# Mutating a nanobody against an acyl carrier protein

The target is the oxytetracycline polyketide synthase acyl carrier protein from Actinomycetes.

Target sequence: MTTRELLSLDDLRRILREAAGDDDTVDIDGDILDTPFVELGFDSLAILETVSRVSREFSVALPDEVVERCDTPRAFLEDVNRTLTGV

Starting nanobody, numbered sequentially along its chain: QVQLQESGGGLVQTGGSLRLSCKASGRTSSVALAAWSRQAPGKQREFVASIWIGTGSTYYSGSVKGRFTVSRDNAKETVYLQMNDLKPEDSAVYYCAAFVRSSSGGRLTADEYWGRGTQVTVSS

Predicted starting complex, target first:
Amino acid sequence: MTTRELLSLDDLRRILREAAGDDDTVDIDGDILDTPFVELGFDSLAILETVSRVSREFSVALPDEVVERCDTPRAFLEDVNRTLTGV
Amino acid sequence: QVQLQESGGGLVQTGGSLRLSCKASGRTSSVALAAWSRQAPGKQREFVASIWIGTGSTYYSGSVKGRFTVSRDNAKETVYLQMNDLKPEDSAVYYCAAFVRSSSGGRLTADEYWGRGTQVTVSS
Repeated sequence: MTTRELLSLDDLRRILREAAGDDDTVDIDGDILDTPFVELGFDSLAILETVSRVSREFSVALPDEVVERCDTPRAFLEDVNRTLTGV
Repeated sequence: QVQLQESGGGLVQTGGSLRLSCKASGRTSSVALAAWSRQAPGKQREFVASIWIGTGSTYYSGSVKGRFTVSRDNAKETVYLQMNDLKPEDSAVYYCAAFVRSSSGGRLTADEYWGRGTQVTVSS
């Protein structure tokens, strides 16, 4: 039996805050799963940094397409977690 | 613990269709992701399709996209693989997998379970 670590929404919140740096305008403590990243205030640089941090922390290679196909936190979590399951 | 049983395999002609089922039993309420993989003799097992149980979101390998459809019936605790326009290269043992949400040390984790497989043979 194999057990795999997954990315939680709270993990994603933490990493998004780290990627935004000193920007304090983003409020992501609420129900954000289906709100596009751009509407949450994250530009493409912040999302690229987020992918890089997830890749490092979870030791996973994430393809560039993740940024382009995952407009919302839900899509991001599903795509990353499918990759982490190894299927 | 989750136990998985595949069914619906068999012999079919090129161009034909089959529907595979994967019935889950045991502690099934925590199944987060279900997947189909396949393995032909002498080849590595390869991903076919997956479905997130909660949202119904699906993902397909390039070799089956447009021909195969994965779906779920949560009331029956069953995942399906509808296989259309079958080709000889689709011949394989098809396995169902379930990834069961768990927690270890406050971390989100998943435990991986596999069925015994069902044979699909596509003839010319």

All structures and binding effects described here are computed predictions, not measurements.

## A110→F

What happens when a small alanine in the binder's CDR3 loop becomes phenylalanine?

Prediction: The modelled interaction gets much weaker. In the starting design, A110 makes a backbone-to-backbone hydrogen bond with target R4 and rests against target L6. The variant cannot be placed reliably on the target. With the backbones so close, there is probably too little room for a ring.

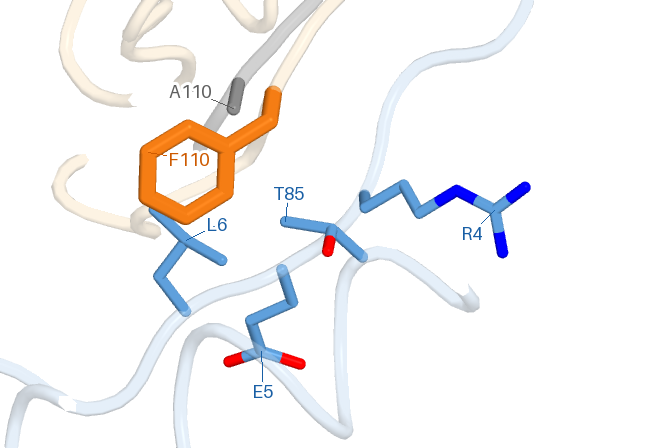
A110→F overlaid on the earlier pose near target R4, L6 and T85, with the old side chain gray, the new one orange and target residues blue. Dashes in these pictures mark polar contacts in a single prediction; the text follows the consensus of the predictions, so the two can differ.

## L108→V

How does the shorter, branched valine compare with leucine in CDR3?

Prediction: This variant is a poorer predicted binder. Like leucine, V108 hydrogen-bonds through its backbone to target L6 and touches target L6 and S8. Next door, binder R107 settles against target E5 but loses its salt bridge to target D11. Valine may shift the loop, though its own contacts do not explain the decline.

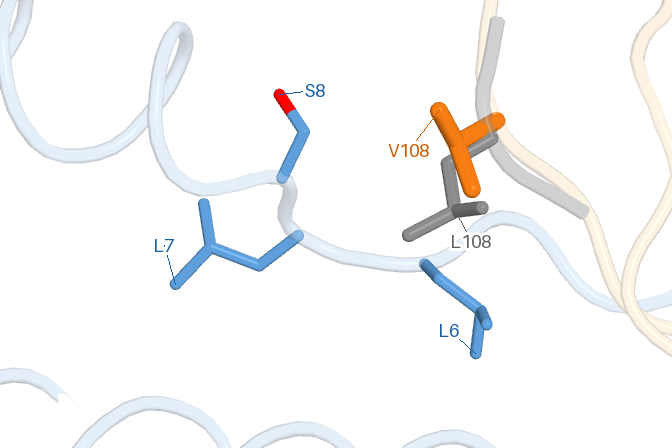
L108→V beside target L6, L7 and S8.

## R107→K

What follows if lysine carries the positive charge at this CDR3 position?

Prediction: Computed affinity is about the same, and the starting design remains the running best. R107 forms salt bridges with target E5 and D11 but also lies near the positive target R14. Lysine keeps only the bridge to E5, so the lost attraction and the relieved repulsion may roughly cancel.

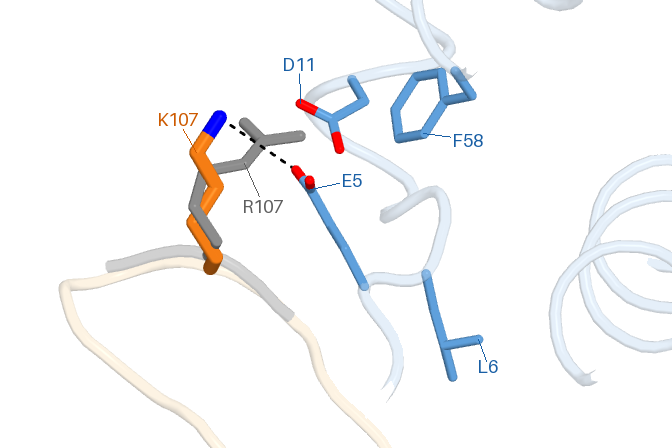
R107→K with target E5, L6, D11 and F58.

## A110→Y

How does tyrosine, a ring with a polar tip, fare in place of the CDR3 alanine?

Prediction: Expected affinity decreases sharply. Where alanine sat against target L6 and bonded to the backbone of target R4, tyrosine yields no dependable complex. Phenylalanine behaved alike, which suggests that bulk is the obstacle and a hydroxyl cannot compensate.

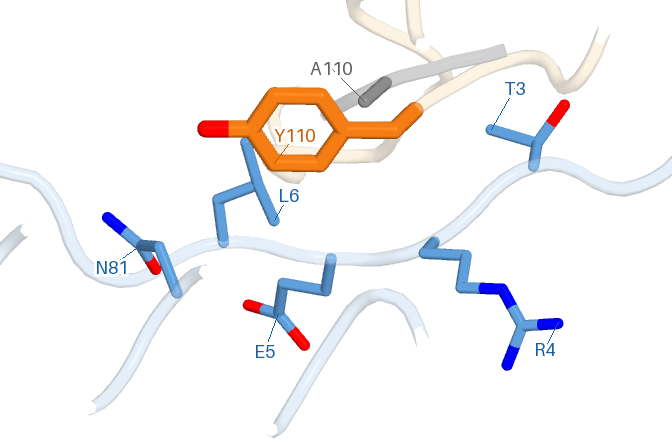
A110→Y overlaid on the earlier pose near target R4, E5, L6 and N81.

## L33→A, S57→F and E112→Y

What comes of a smaller side chain in CDR1 together with new aromatic rings in CDR2 and CDR3?

Prediction: The result is a far poorer predicted binder, with no well-defined placement. In the running best, L33 touches target T85 and S57 hydrogen-bonds to target E78, while E112 pairs with the backbone of target T2 and forms a salt bridge with target R4. The mutations remove nonpolar surface, a hydroxyl and a complementary charge at once, so none can be singled out.

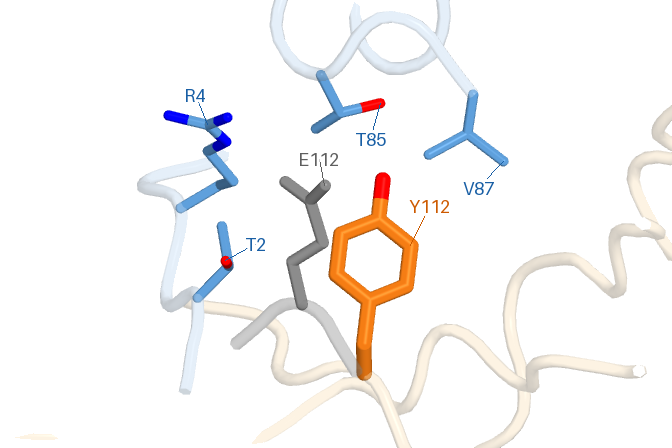
E112→Y with target T2, R4, T85 and V87.

## L33→E

What does a negative charge do at this CDR1 position?

Prediction: The modelled interaction becomes far weaker. Leucine lies against target T85, near the end of the last helix, whereas the glutamate variant finds no convincing fit. A likely reason is that a carboxylate would have to shed water here without gaining enough in return.

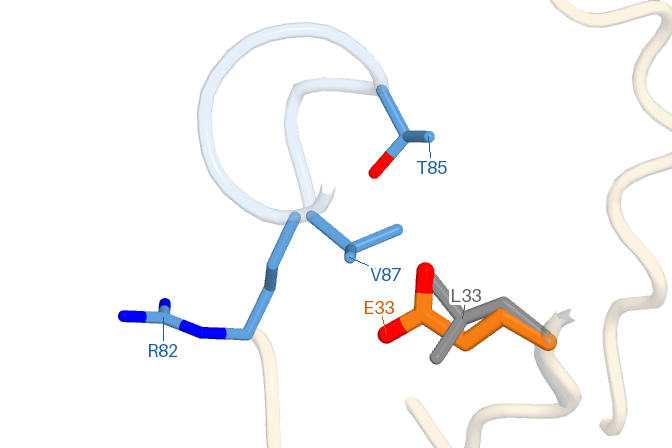
L33→E overlaid on the earlier pose near target R82, T85 and V87.

## W52→F, T55→N and Y113→L

How does the binder respond to a smaller ring and an amide in CDR2, plus a leucine in CDR3?

Prediction: Its computed affinity decreases greatly. Beforehand, W52 covers target E78, N81 and R82, T55 hydrogen-bonds to target E78, and Y113 leans on target M1. The variant's position is too uncertain to assign new contacts. Both the target's helix and its N-terminus could be affected, and the share of each mutation is unknown.

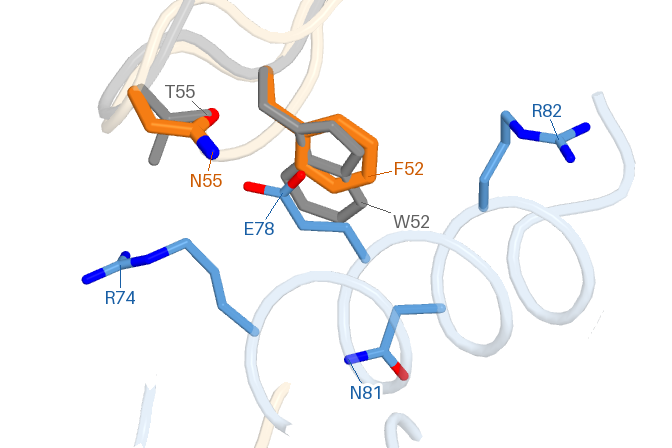
W52→F and T55→N overlaid on the earlier pose near target R74, E78, N81 and R82.

## L33→Y, F99→W and R107→T

What if CDR1 and CDR3 each take a larger side chain while the CDR3 arginine becomes threonine?

Prediction: This is a much poorer predicted binder, and no trustworthy complex emerges. L33 and F99 both meet target T85 in the running best, and F99 also reaches target V87, so enlarging both may crowd that patch. Threonine also cannot replace arginine's salt bridges to target E5 and D11. These effects cannot be separated here.

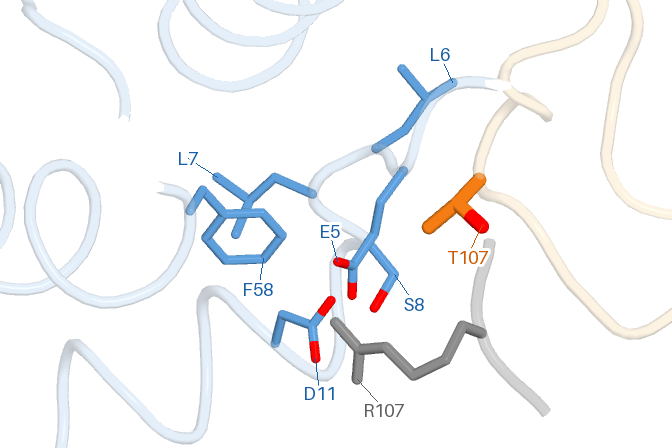
R107→T overlaid on the earlier pose near target E5, L6, S8 and D11.

## L33→D, L108→E and E112→K

Suppose leucines in CDR1 and CDR3 turn acidic and a CDR3 glutamate turns basic: what then?

Prediction: Expected affinity decreases steeply, leaving no reliable bound arrangement. Charges replace the nonpolar side chains that met target T85, from position 33, and target L6 and S8, from position 108. In the old arrangement, binder K112 would also face the like-charged target R4. Any of these could contribute.

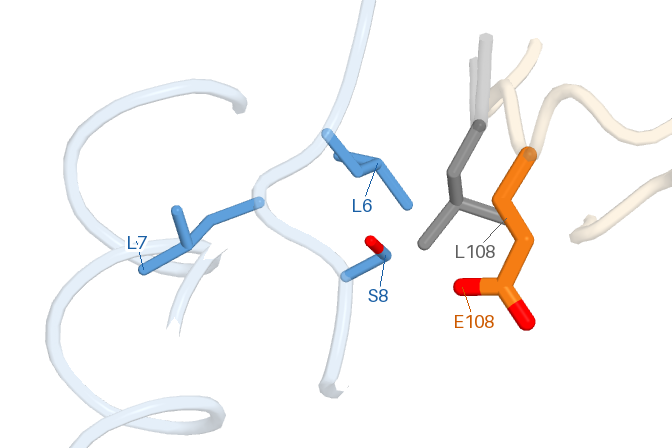
L108→E beside target L6, L7 and S8.

## W52→F, S102→V and T109→L

What results from a smaller ring in CDR2 and two polar-to-nonpolar mutations in CDR3?

Prediction: Computed affinity increases, and all three mutations are carried forward in a new running best. F52 keeps tryptophan's contacts with target E78 and R82 but lets go of N81. L109 lies against target T3 and E5, where threonine met T3 and R4. Position 102 has no lasting target contact before or after.

Elsewhere, binder L33 and S50 now touch target V87, and S50 hydrogen-bonds to its backbone. Binder R107 loses both its bridge to target D11 and its closeness to target R14. A snugger fit around the target's C-terminus may explain the gain, but no single mutation can take the credit. W52→F was also part of an earlier variant that fared badly.

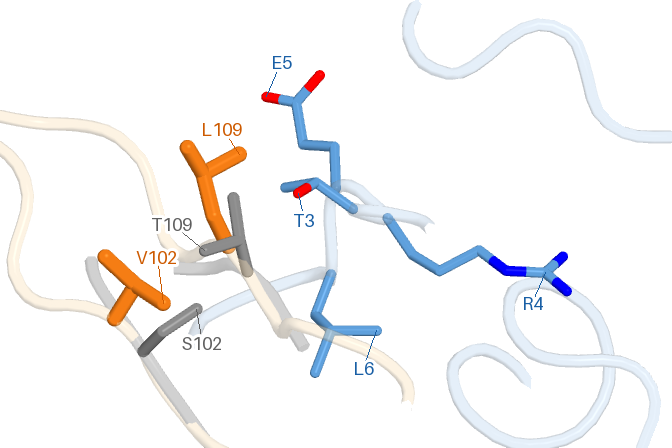
T109→L and S102→V with target T3, R4, E5 and L6.

## A32→Y

What is the effect of replacing this CDR1 alanine with tyrosine?

Prediction: The modelled interaction gets much weaker than in the new running best. Alanine has no persistent target contact, and tyrosine reaches target L6. However, binder L33 leaves target T85, binder T55 leaves target R74, and binder Y59 loses a hydrogen bond to target E78. The ring seems to gain its contact at the cost of the fit along the helix.

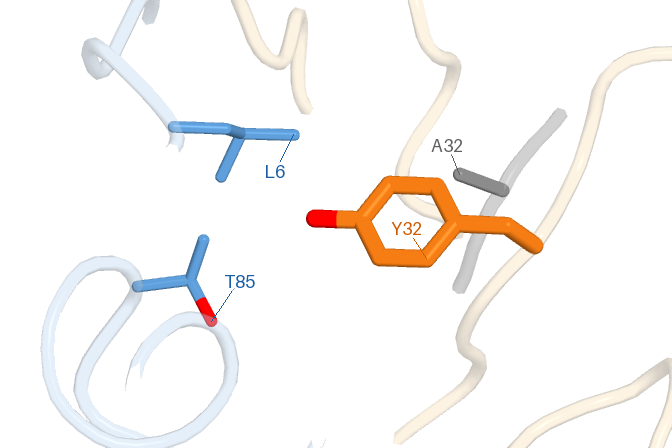
A32→Y with target L6 and T85.

## L33→I

How does leucine's isomer, isoleucine, do in CDR1?

Prediction: It makes a better predicted binder, which becomes the running best. L33 sits against target T85 and V87, whereas I33 only grazes them, so the contacts do not explain the gain. Isoleucine branches nearer the backbone and may support the local fold, or leave more room for the target's tail.

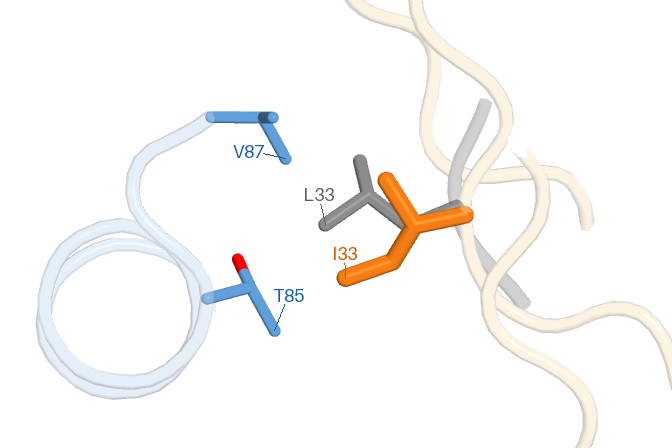
L33→I beside target T85 and V87.

## I33→K

What does a positive charge do at the same position?

Prediction: Expected affinity decreases by a wide margin. Isoleucine's light touch on target T85 and V87 gives way to a complex that cannot be placed with confidence. Glutamate was also costly on the starting design, so this site appears to disfavor charge of either sign.

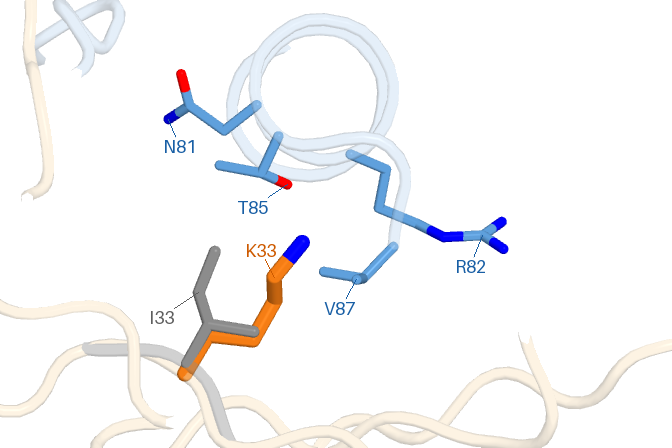
I33→K overlaid on the earlier pose near target N81, R82, T85 and V87.

## F99→P, L108→M and A110→H

What happens when proline, methionine and histidine enter CDR3 together?

Prediction: The modelled interaction is far weaker, with no settled geometry. Proline removes the ring that met target T85 and V87, and it constrains the backbone. Methionine alters the side chain beside target L6 and S8, while histidine adds bulk where alanine paired with target R4. That last change echoes the earlier rings at 110, though it is not tested alone.

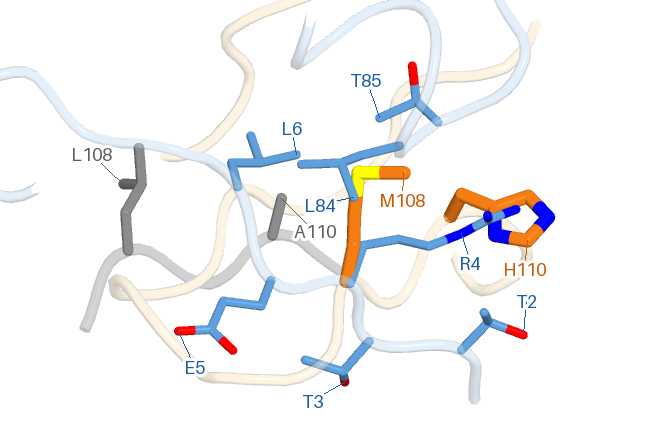
A110→H and L108→M overlaid on the earlier pose near target R4, L6, L84 and T85.

## T55→S, F99→V and V102→S

Where do smaller side chains in CDR2 and CDR3 lead, including a return to serine at 102?

Prediction: They give a much poorer predicted binder. S55 retains the hydrogen bond to target E78 but loses threonine's contact with target R74. V99 still meets target T85 but no longer V87, and position 102 still has no steady partner. Binder I33 gains firmer contact with target V87, while binder E112 stops resting against target T2. Lost packing is a plausible cause, although the mutations are not separated.

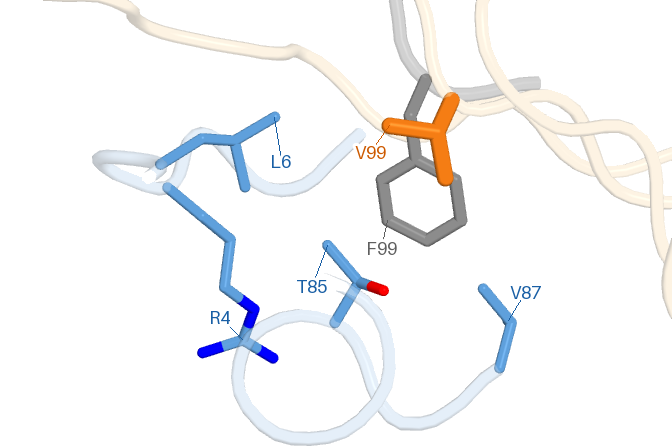
F99→V with target R4, L6, T85 and V87.

## S57→T

What does one added methyl group do at this CDR2 serine?

Prediction: Computed affinity decreases. Threonine preserves serine's hydrogen bond to target E78, but nearby binder Y59 loses its own bond to that glutamate. The methyl may disturb the way the binder's hydroxyls gather around the carboxylate.

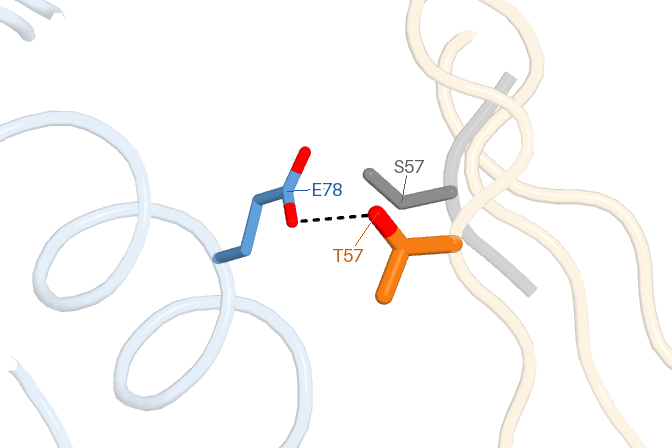
S57→T beside target E78.

## I33→S, A35→S and F99→G

How does the binder fare with two serines in CDR1 and a glycine in CDR3?

Prediction: The modelled interaction weakens greatly, and the variant has no dependable placement. In the running best, A35 and F99 lie against target V87, F99 also meets target T85, and I33 brushes both. Together the mutations probably strip the nonpolar lining from the hollow that holds the target's terminal valine.

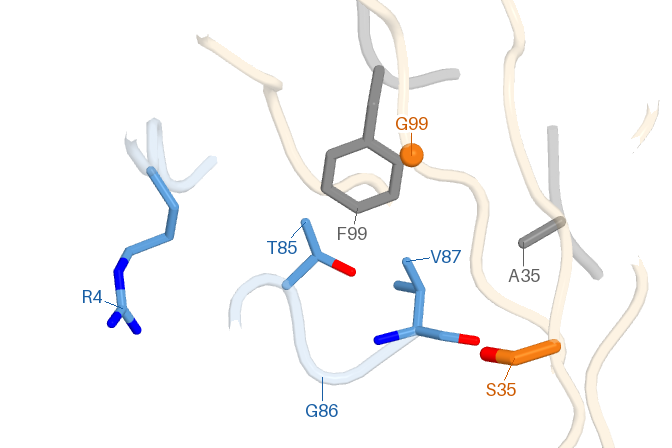
F99→G and A35→S with target R4, T85, G86 and V87.

## A32→Y alongside I33

What does tyrosine at CDR1 position 32 do when its neighbor is isoleucine?

Prediction: Expected affinity is essentially unchanged, and the mutation is not kept. Where alanine has no steady contact, Y32 touches target L6 and N81 and hydrogen-bonds to N81, yet these additions bring no clear benefit. The same mutation was very costly beside binder L33. The two backgrounds differ only at position 33, suggesting that this neighbor governs how the ring is accommodated.

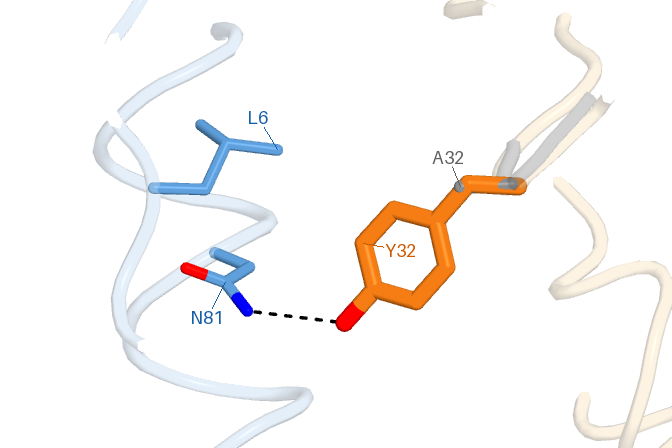
A32→Y with target L6 and N81.

## What does this target want from a binder?

The best design overall carries L33→I, W52→F, S102→V and T109→L. It is a far better predicted binder than the start, and its interface is modelled with confidence.

Final sequence: QVQLQESGGGLVQTGGSLRLSCKASGRTSSVAIAAWSRQAPGKQREFVASIFIGTGSTYYSGSVKGRFTVSRDNAKETVYLQMNDLKPEDSAVYYCAAFVRVSSGGRLLADEYWGRGTQVTVSS

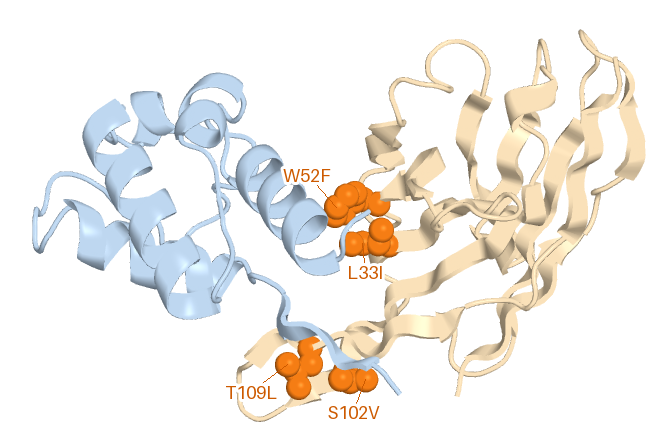
The whole final complex, with the target pale blue, the binder pale orange and side chains that differ from the start as orange spheres.

Along the target's N-terminal strand, the predictions favor close backbone pairing, with binder L108, A110 and E112 bonded to target L6, R4 and T2, respectively. Alanine is preferred to a ring at 110, and leucine to valine at 108. Complementary charges flank this pairing: binder E112 meets target R4, and binder R107 meets target E5, a role lysine fills about equally well in the starting design. Binder L109 and D111 add contacts around target T3.

Around target T85 and V87, the predictions favor a largely nonpolar hollow made from binder A35, F99 and framework residue F47, with S50 bonding to the target backbone. Isoleucine is the best residue tried at binder position 33.

On the target's helix, the favored design offers hydroxyls from T55, S57 and Y59 to target E78, and lays the rings of F52 and Y59 against target R82. Binder F52, V102 and L109 are supported only as a set.

The predictions argue against bulk at binder position 110, charge at 33 and threonine at 57. Tyrosine at 32 is neutral at best, and every variant that replaces F99 fares badly, though always alongside other mutations. An added contact does not by itself raise predicted affinity, so each mutation is best judged with its effects on the rest of the interface in view.